Tuning a nanobody against an Amycolatopsis Asp23/Gls24 protein

How do you grip a surface that is both strongly charged and partly greasy? This site, on an Asp23/Gls24 family envelope stress response protein from Amycolatopsis, sets an arginine-rich helix beside small hydrophobic side chains and exposed backbone. A binder has to cover the nonpolar parts while compensating the polar groups for the water they lose.

Target sequence: MTTVAPRAVRRIAARAAREVGGVDGAVTAEATVDGEVTTLDIRLPVTYPAPIAATAERVRVHLRERAADLTGLRVERVDITIAGGAR

Starting nanobody (VHH): QVQLQESGGGLVQAGSSLRLACAATGSIFRIDLMGWYRQAPGKQRGMVAIIDSGGNTNYADSVKGRFTISRDNAKNTVYLQMNSLKPEDTATYYCHALAQGSGDYRGLFDDYWGQGTQVTVSS

In silico complex, binder last:
């Protein structure tokens, strides 16, 4: 089995994070892919007045589902860092 | 804008082969991922096969050894060769692309989906 490259996975994750309400602007994503497993590291811009912790949790749940659905990989972990927004 | 056009579906007997094609057209700067997904009545849509820009692939376990995804970069087209078809393969097959349109100066990628093509495999 050939595994898709981390670049493809991180772009899926960045795009999917933008689907969550309260996320505005460019999401930075990094991904590692090891066999059938991926770990995501997300830098998340949350737009005031969206609740930061709740928005981050919605992103985590959404990314676990979307990345797995689109790639067939198992998402082991999603690490989220809140980005300092210019808003 | 990116548009996806699927073709190649149909009604076939078990054991037959079909070849699906999906052409991406429009204002395309870059396509990082294309693939096929299927949805049978009453089920969630599931990945069948994907291929990235480097030619790396992933397949659902249920189709490994029977289905092969390939791409023609010059035509922005992906193909799904489906061999040894089973009734369980009956579904609407959707093409997907993760692509950046030519007018997107921020470098953002979006998901694009085709309208679907029906594959029906009878016993």
């Amino acid at each position: 089995m050939t595994t898709v490259a981390p670049r493809a996975v991180r772009r899926i994750a960045a795009r999917a994070a933008r689907e969550v309400g309260g996320v505005d602007g460019a999401v930075t994503a990094e991904a590692t892919v090891d066999g059938e497993v991926t770990t995501l590291d997300i830098r998340l811009p949350v737009t005031y007045p969206a609740p930061i912790a709740a928005t981050a949790e919605r992103v985590r749940v959404h990314l676990r589902e979307r990345a797995a659905d689109l790639t067939g990989l198992r998402v082991e972990r999603v690490d989220i860092t809140i980005a300092g927004g210019a808003r | 804008q990116v548009q996806l056009q699927e073709s190649g579906g149909g009604l076939v007997q078990a054991g037959s082969s079909l070849r699906l094609a999906c052409a991406a057209t429009g204002s395309i700067f870059r396509i990082d991922l294309m693939g096929w997904y299927r949805q049978a009545p009453g089920k969630q849509r599931g990945m069948v096969a994907i291929i990235d820009s480097g030619g790396n692939t992933n397949y659902a376990d249920s189709v490994k050894g029977r289905f092969t995804i390939s791409r023609d970069n010059a035509k922005n087209t992906v193909y799904l060769q489906m061999n040894s078809l089973k009734p369980e393969d009956t579904a609407t097959y959707y093409c997907h692309a993760l692509a950046q349109g030519s007018g997107d100066y921020r470098g953002l990628f979006d998901d694009y989906w085709g309208q679907g093509t029906q594959v029906t495999v009878s016993s």

Structures and outcomes here are computed rather than measured, with each edit's effect inferred from how a structure prediction model rates the interface. Numbering runs sequentially along each chain and follows no antibody scheme.

In the starting model, the binder's CDR1 and CDR3 loops face the target's R7, R11, R15 and R18. CDR2 lies against target V4, A5 and T71, and framework residues Y37 and W113 cover target L70. Each mutant is built on the best design so far and compared with it.

The first mutant combines D52R in CDR2 with L98Y in CDR3, and the modelled interaction gets much weaker. Binder D52 originally touches target V4 and hydrogen-bonds to the A5 backbone, while binder L98 nestles among target R11, I12 and R15. The mutant cannot be placed reliably, but both replacements are larger and may crowd these spots.

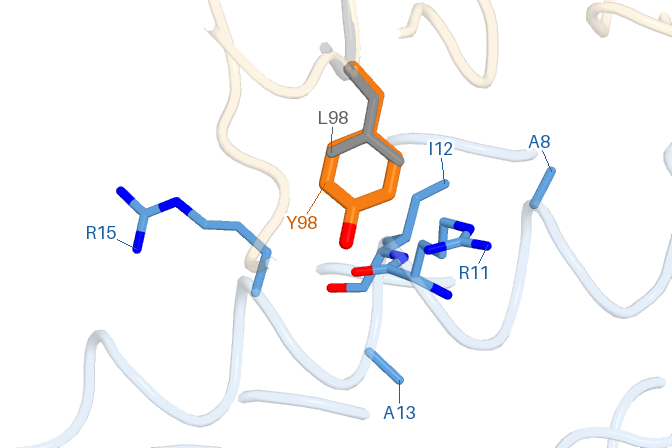
L98Y overlaid on the earlier pose near target R11, I12 and R15, with the old side chain gray, the new one orange and target residues blue. In every panel, a dashed line is a polar contact in that particular model; the text follows the consensus of the predictions, so the two can differ.

D110F with D111R, both in CDR3, is expected to hurt badly. The aspartates form salt bridges, D110 with target R15 and R18, and D111 with target R15 and R66. No dependable pose emerges without them, plausibly because two negative charges vanish and a positive one arrives among arginines.

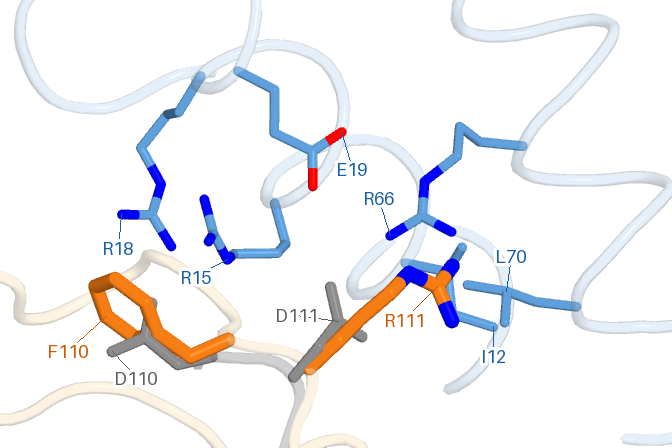
D110F and D111R overlaid on the earlier pose, with target R15, R18, E19 and R66.

In CDR2, S53T plus N58I is expected to reduce affinity sharply. Binder S53 hydrogen-bonds to target R7, and binder N58 to the backbone of target T71. Isoleucine's side chain cannot make such a bond, though the mutant's placement is too uncertain to show which edit matters.

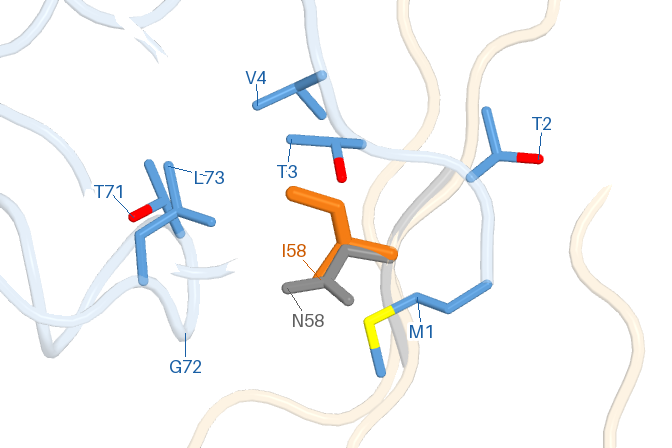
N58I superimposed on the earlier pose, near target V4, T71 and G72.

Pairing S102R and D110E in CDR3 is expected to help. Binder position 102 makes no lasting target contact before or after. E110 keeps the salt bridges to target R15 and R18 and also rests against R15, so its extra methylene may improve the fit without sacrificing charge. The contributions cannot be separated, and both edits carry forward.

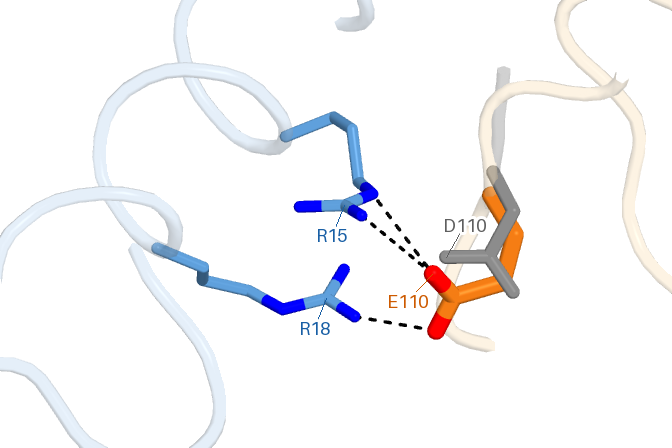
D110E beside target R15 and R18.

With N58T and F109E, the modelled interaction gets weaker. T58 exchanges the hydrogen bond to target T71 for one to the V4 backbone, and touches V4 too. In CDR3, E109 keeps phenylalanine's contact with target R11 and its backbone hydrogen bond to R18, adding a salt bridge to R11. However, binder N56 loses its packing against target V4, as does binder E110 against target R15. The new salt bridge apparently fails to cover these costs.

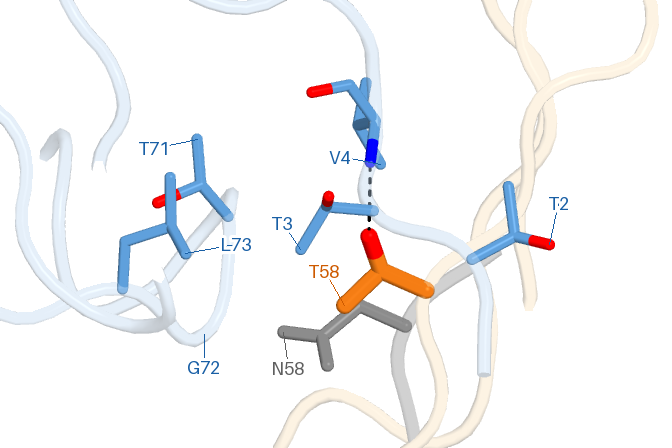
N58T among target residues including V4 and T71.

F109I together with E110G is expected to hurt severely. Binder F109 lies against target R11, and binder E110 pairs with target R15 and R18. The new contacts are uncertain, but the edits remove both a ring suited to lying along arginine and a complementary charge. Glycine may also loosen the loop.

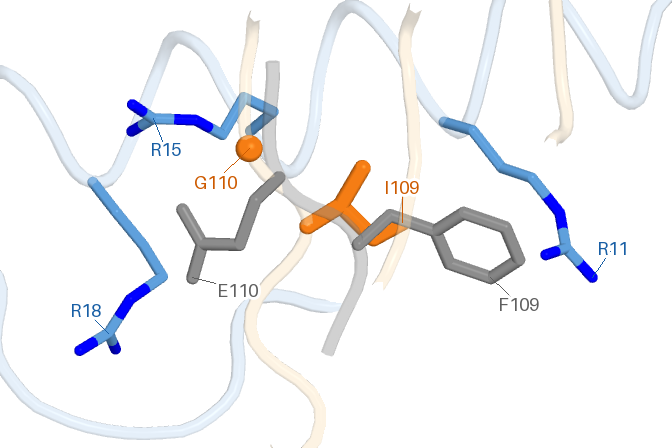
F109I and E110G with target R11, R15 and R18.

At the same positions, F109Y and E110Q make the modelled interaction far weaker. Y109 still leans on target R11 but loses the backbone hydrogen bond to R18. Q110 only grazes target R15, and the salt bridges are gone. Since glutamine is about the size of glutamate, charge seems important here, although the tyrosine may share the blame.

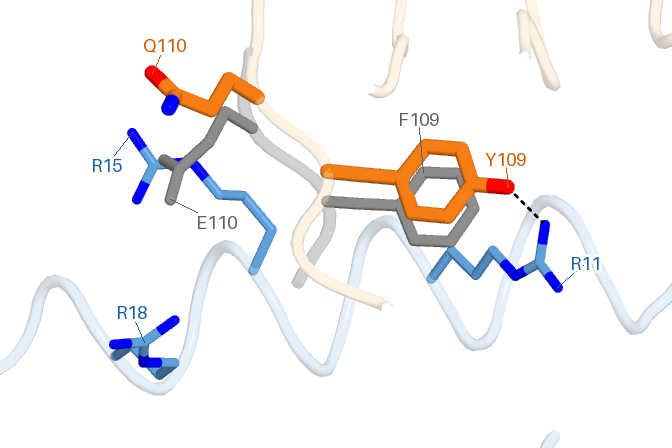
F109Y and E110Q with target R11, R15 and R18.

The CDR2 edits I50L and T57A are expected to reduce affinity greatly. Binder I50 sits against target V4 and T71, whereas binder T57 only brushes target T2, T3 and V4. The mutant has no trustworthy pose. Leucine's different branching might fit poorly, or T57 might support the loop's shape.

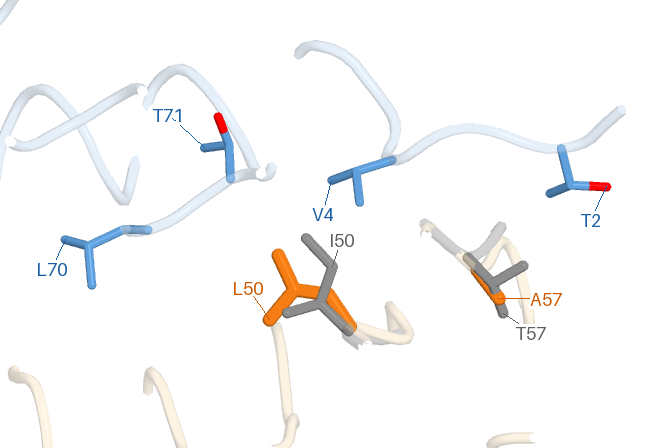
I50L and T57A near target T2, V4, L70 and T71.

Combining I50K with D111P leaves the modelled interaction much weaker. No clear binding arrangement emerges. Lysine would bring a charge into the packed spot by target V4 and T71, while proline removes the acid that pairs with target R15 and restricts the CDR3 backbone.

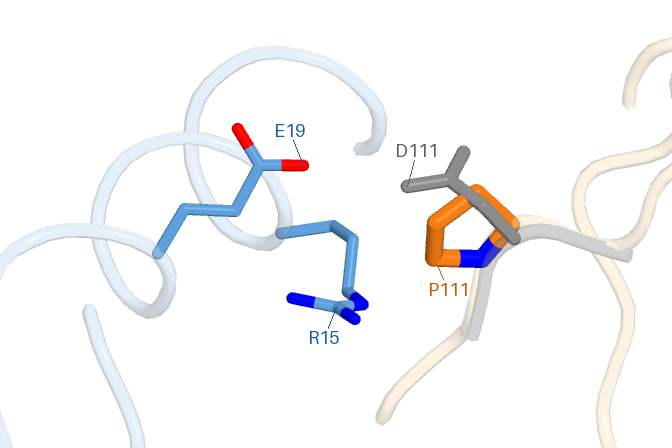
D111P laid over the earlier pose, beside target R15 and E19.

F109I plus D111V is expected to hurt a great deal. The binder gives up its ring against target R11 and a salt bridge to R15, and its position becomes uncertain. Valine does remove a negative charge near target E19, but any relief appears to be outweighed.

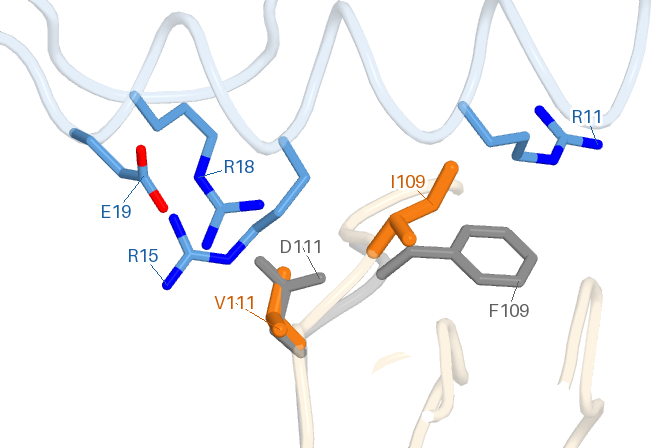
F109I and D111V overlaid on the earlier pose, with target R11, R15, R18 and E19.

N56Q with D111W is expected to reduce affinity. In CDR2, Q56 touches target V4 just as asparagine does. W111 trades the salt bridge to target R15 for packing against R15, A16 and L70, and binder R45 no longer sits close to target R66. These compensations may explain why the loss is milder than in the other mutants at 111, though the partner edits differ.

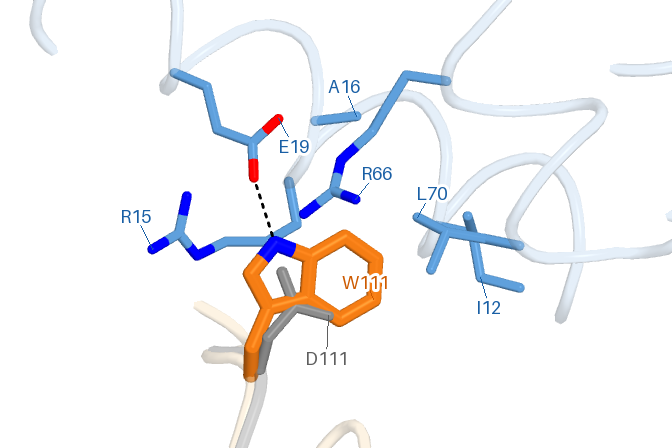
D111W among target residues including R15, A16 and L70.

When T57Q accompanies E110Y, the modelled interaction weakens greatly. Q57 gains a backbone hydrogen bond to target T2, and binder H96 now meets target L70. Y110 still lies along target R15 but cannot form salt bridges with R15 or R18. Added contacts seem a poor substitute for an acid at 110.

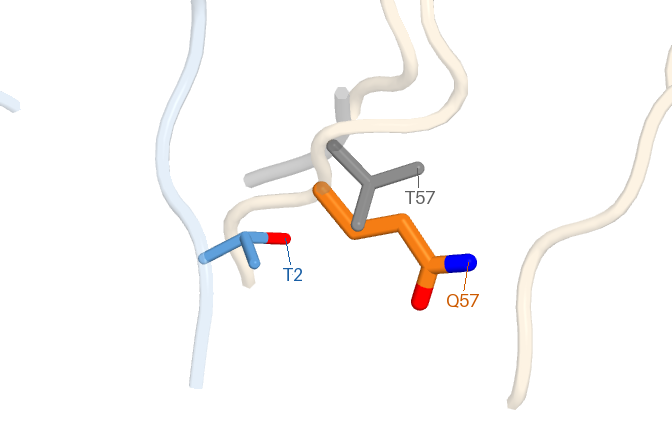
T57Q next to target T2.

I50L and D52E together are expected to hurt heavily. The original residues both touch target V4, with binder I50 also reaching target T71 and binder D52 bonding to the target's A5 backbone. Both edits preserve chemical class, yet the mutant finds no convincing pose, suggesting that exact shape and reach matter here.

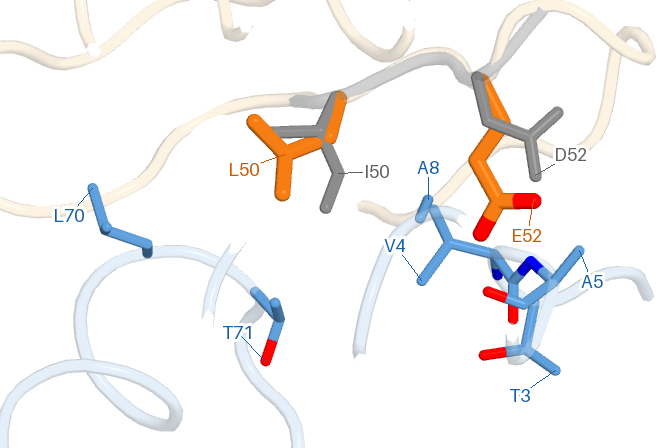
I50L and D52E superimposed on the earlier pose, near target V4, A5 and T71.

R30N in CDR1 with G101L in CDR3 is expected to enhance affinity. Binder R30 holds a positive charge near target R7 and R11, whereas neutral N30 merely skims R11. Binder D32 also gains contact with target A8. Position 101 has no persistent target contact as either residue, so reduced repulsion is the likelier explanation, though neither edit is tested alone. Both join the best design so far.

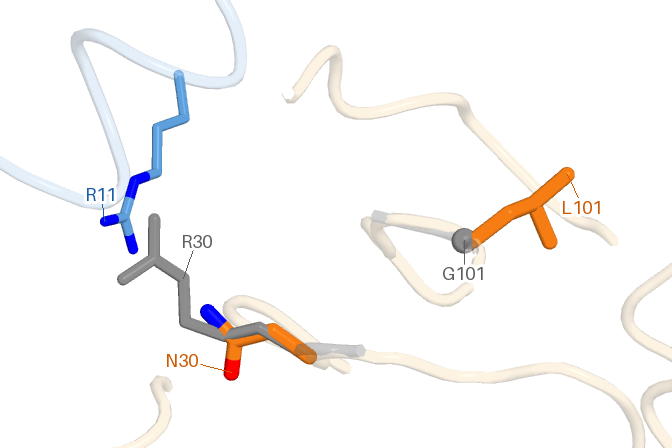
R30N and G101L, shown with target R11.

With D32S and D52Y, the modelled interaction becomes far weaker. In CDR1, D32 forms salt bridges with target R7 and R11, while binder D52 bonds to the backbone of target A5. The mutant's pose is unresolved, so either the lost charges or tyrosine's bulk could be responsible.

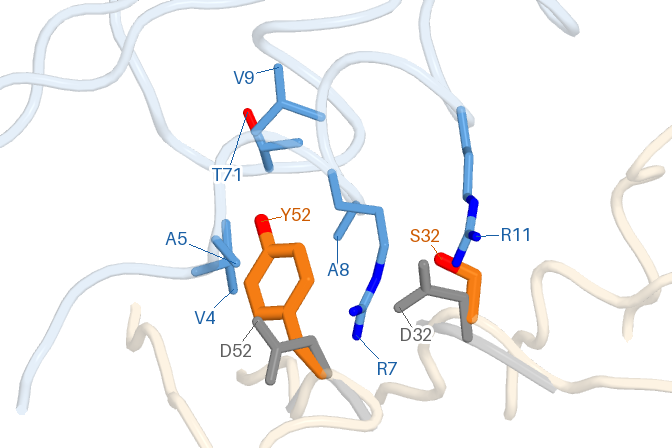
D32S and D52Y with target V4, A5, R7, A8 and R11.

D52W alongside L108F is expected to reduce affinity steeply. Tryptophan replaces the small acid bonded to target A5, and phenylalanine replaces a CDR3 leucine resting on target R18 and A26. No reliable new contacts can be read. Every replacement tried at 52 is larger than aspartate, which suggests limited room, although each comes with another edit.

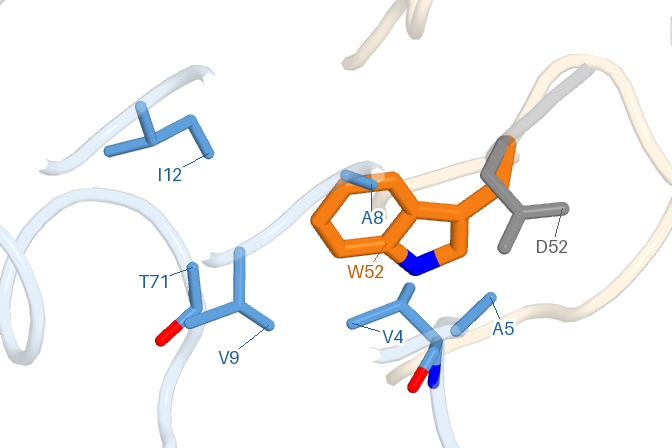
D52W overlaid on the earlier pose, near target V4, A5, A8 and V9.

D32S paired with Y105R makes the modelled interaction stronger. S32 hydrogen-bonds to target R11 in place of the salt bridges, and binder S53 loses its bond to target R7. In CDR3, position 105 has no consistent target contact either way, so the contacts do not explain the gain. Serine is evidently acceptable at 32 here, which points to D52Y as the likelier problem in the earlier pairing. Both D32S and Y105R are kept.

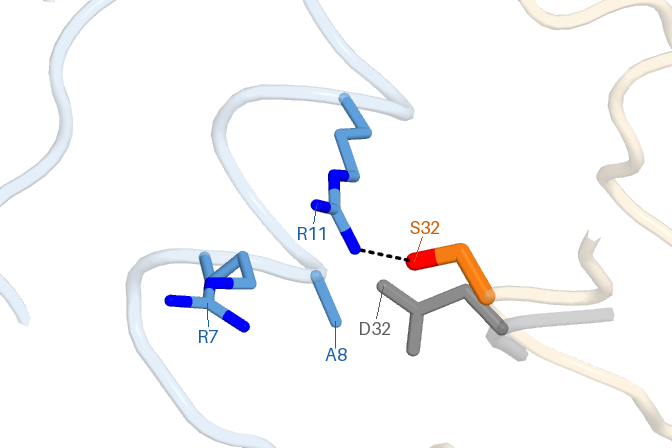
D32S beside target R7, A8 and R11.

N56R with N58F is expected to hurt substantially. Binder N56 rests on target V4, and binder N58 bonds to the backbone of target T71. The mutant cannot be positioned with confidence. Phenylalanine would forfeit that bond, and both larger side chains may crowd the target's N-terminal stretch.

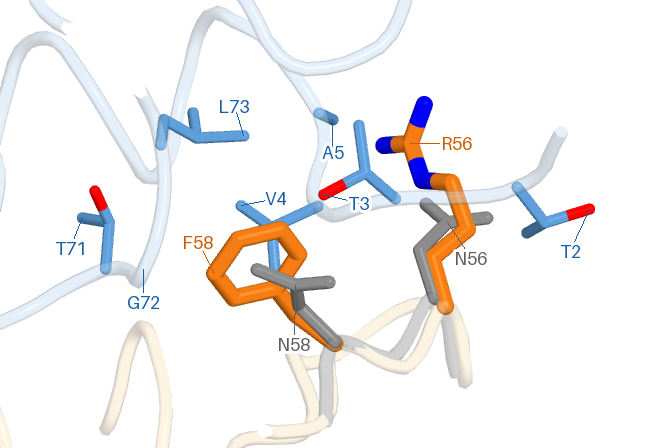
N56R and N58F laid over the earlier pose, near target T2, V4 and T71.

The best design overall carries R30N, D32S, G101L, S102R, Y105R and D110E. Its interface is predicted with confidence, and its modelled interaction is far stronger than the starting design's.

Final sequence: QVQLQESGGGLVQAGSSLRLACAATGSIFNISLMGWYRQAPGKQRGMVAIIDSGGNTNYADSVKGRFTISRDNAKNTVYLQMNSLKPEDTATYYCHALAQLRGDRRGLFEDYWGQGTQVTVSS

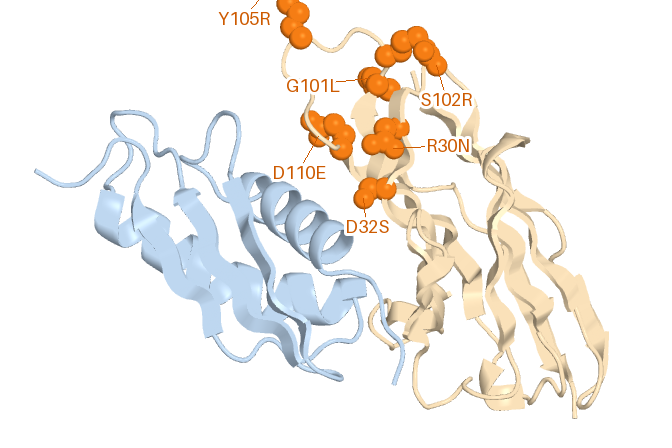
The final complex, with the target pale blue, the binder pale orange and side chains that differ from the start as orange spheres.

Against this target, the predictions favor acids placed at particular arginines. Binder position 110 does best in designs with glutamate reaching target R15 and R18, with binder D111 also pairing with R15. Around them, nonpolar binder residues cover the helix: L33 and L98 at target I12, F109 along target R11, and L108 along target R18. Near target R7 and R11, neutral polar residues at binder positions 30 and 32 suffice.

On the other patch, the predictions favor keeping CDR2's close fit, with I50 against target V4 and T71, N56 against target V4, and the short polar D52 and N58 bonding to target backbone. Framework Y37 and W113 cover target L70, though neither is varied.

The paired edits suggest avoiding extra bulk or altered branching at those CDR2 contacts, loss of the acid at 110 or 111, and a positive charge at binder position 30. Location seems to matter more than net charge, since the favored design gains arginines at 102 and 105, where they make no lasting contact with the target.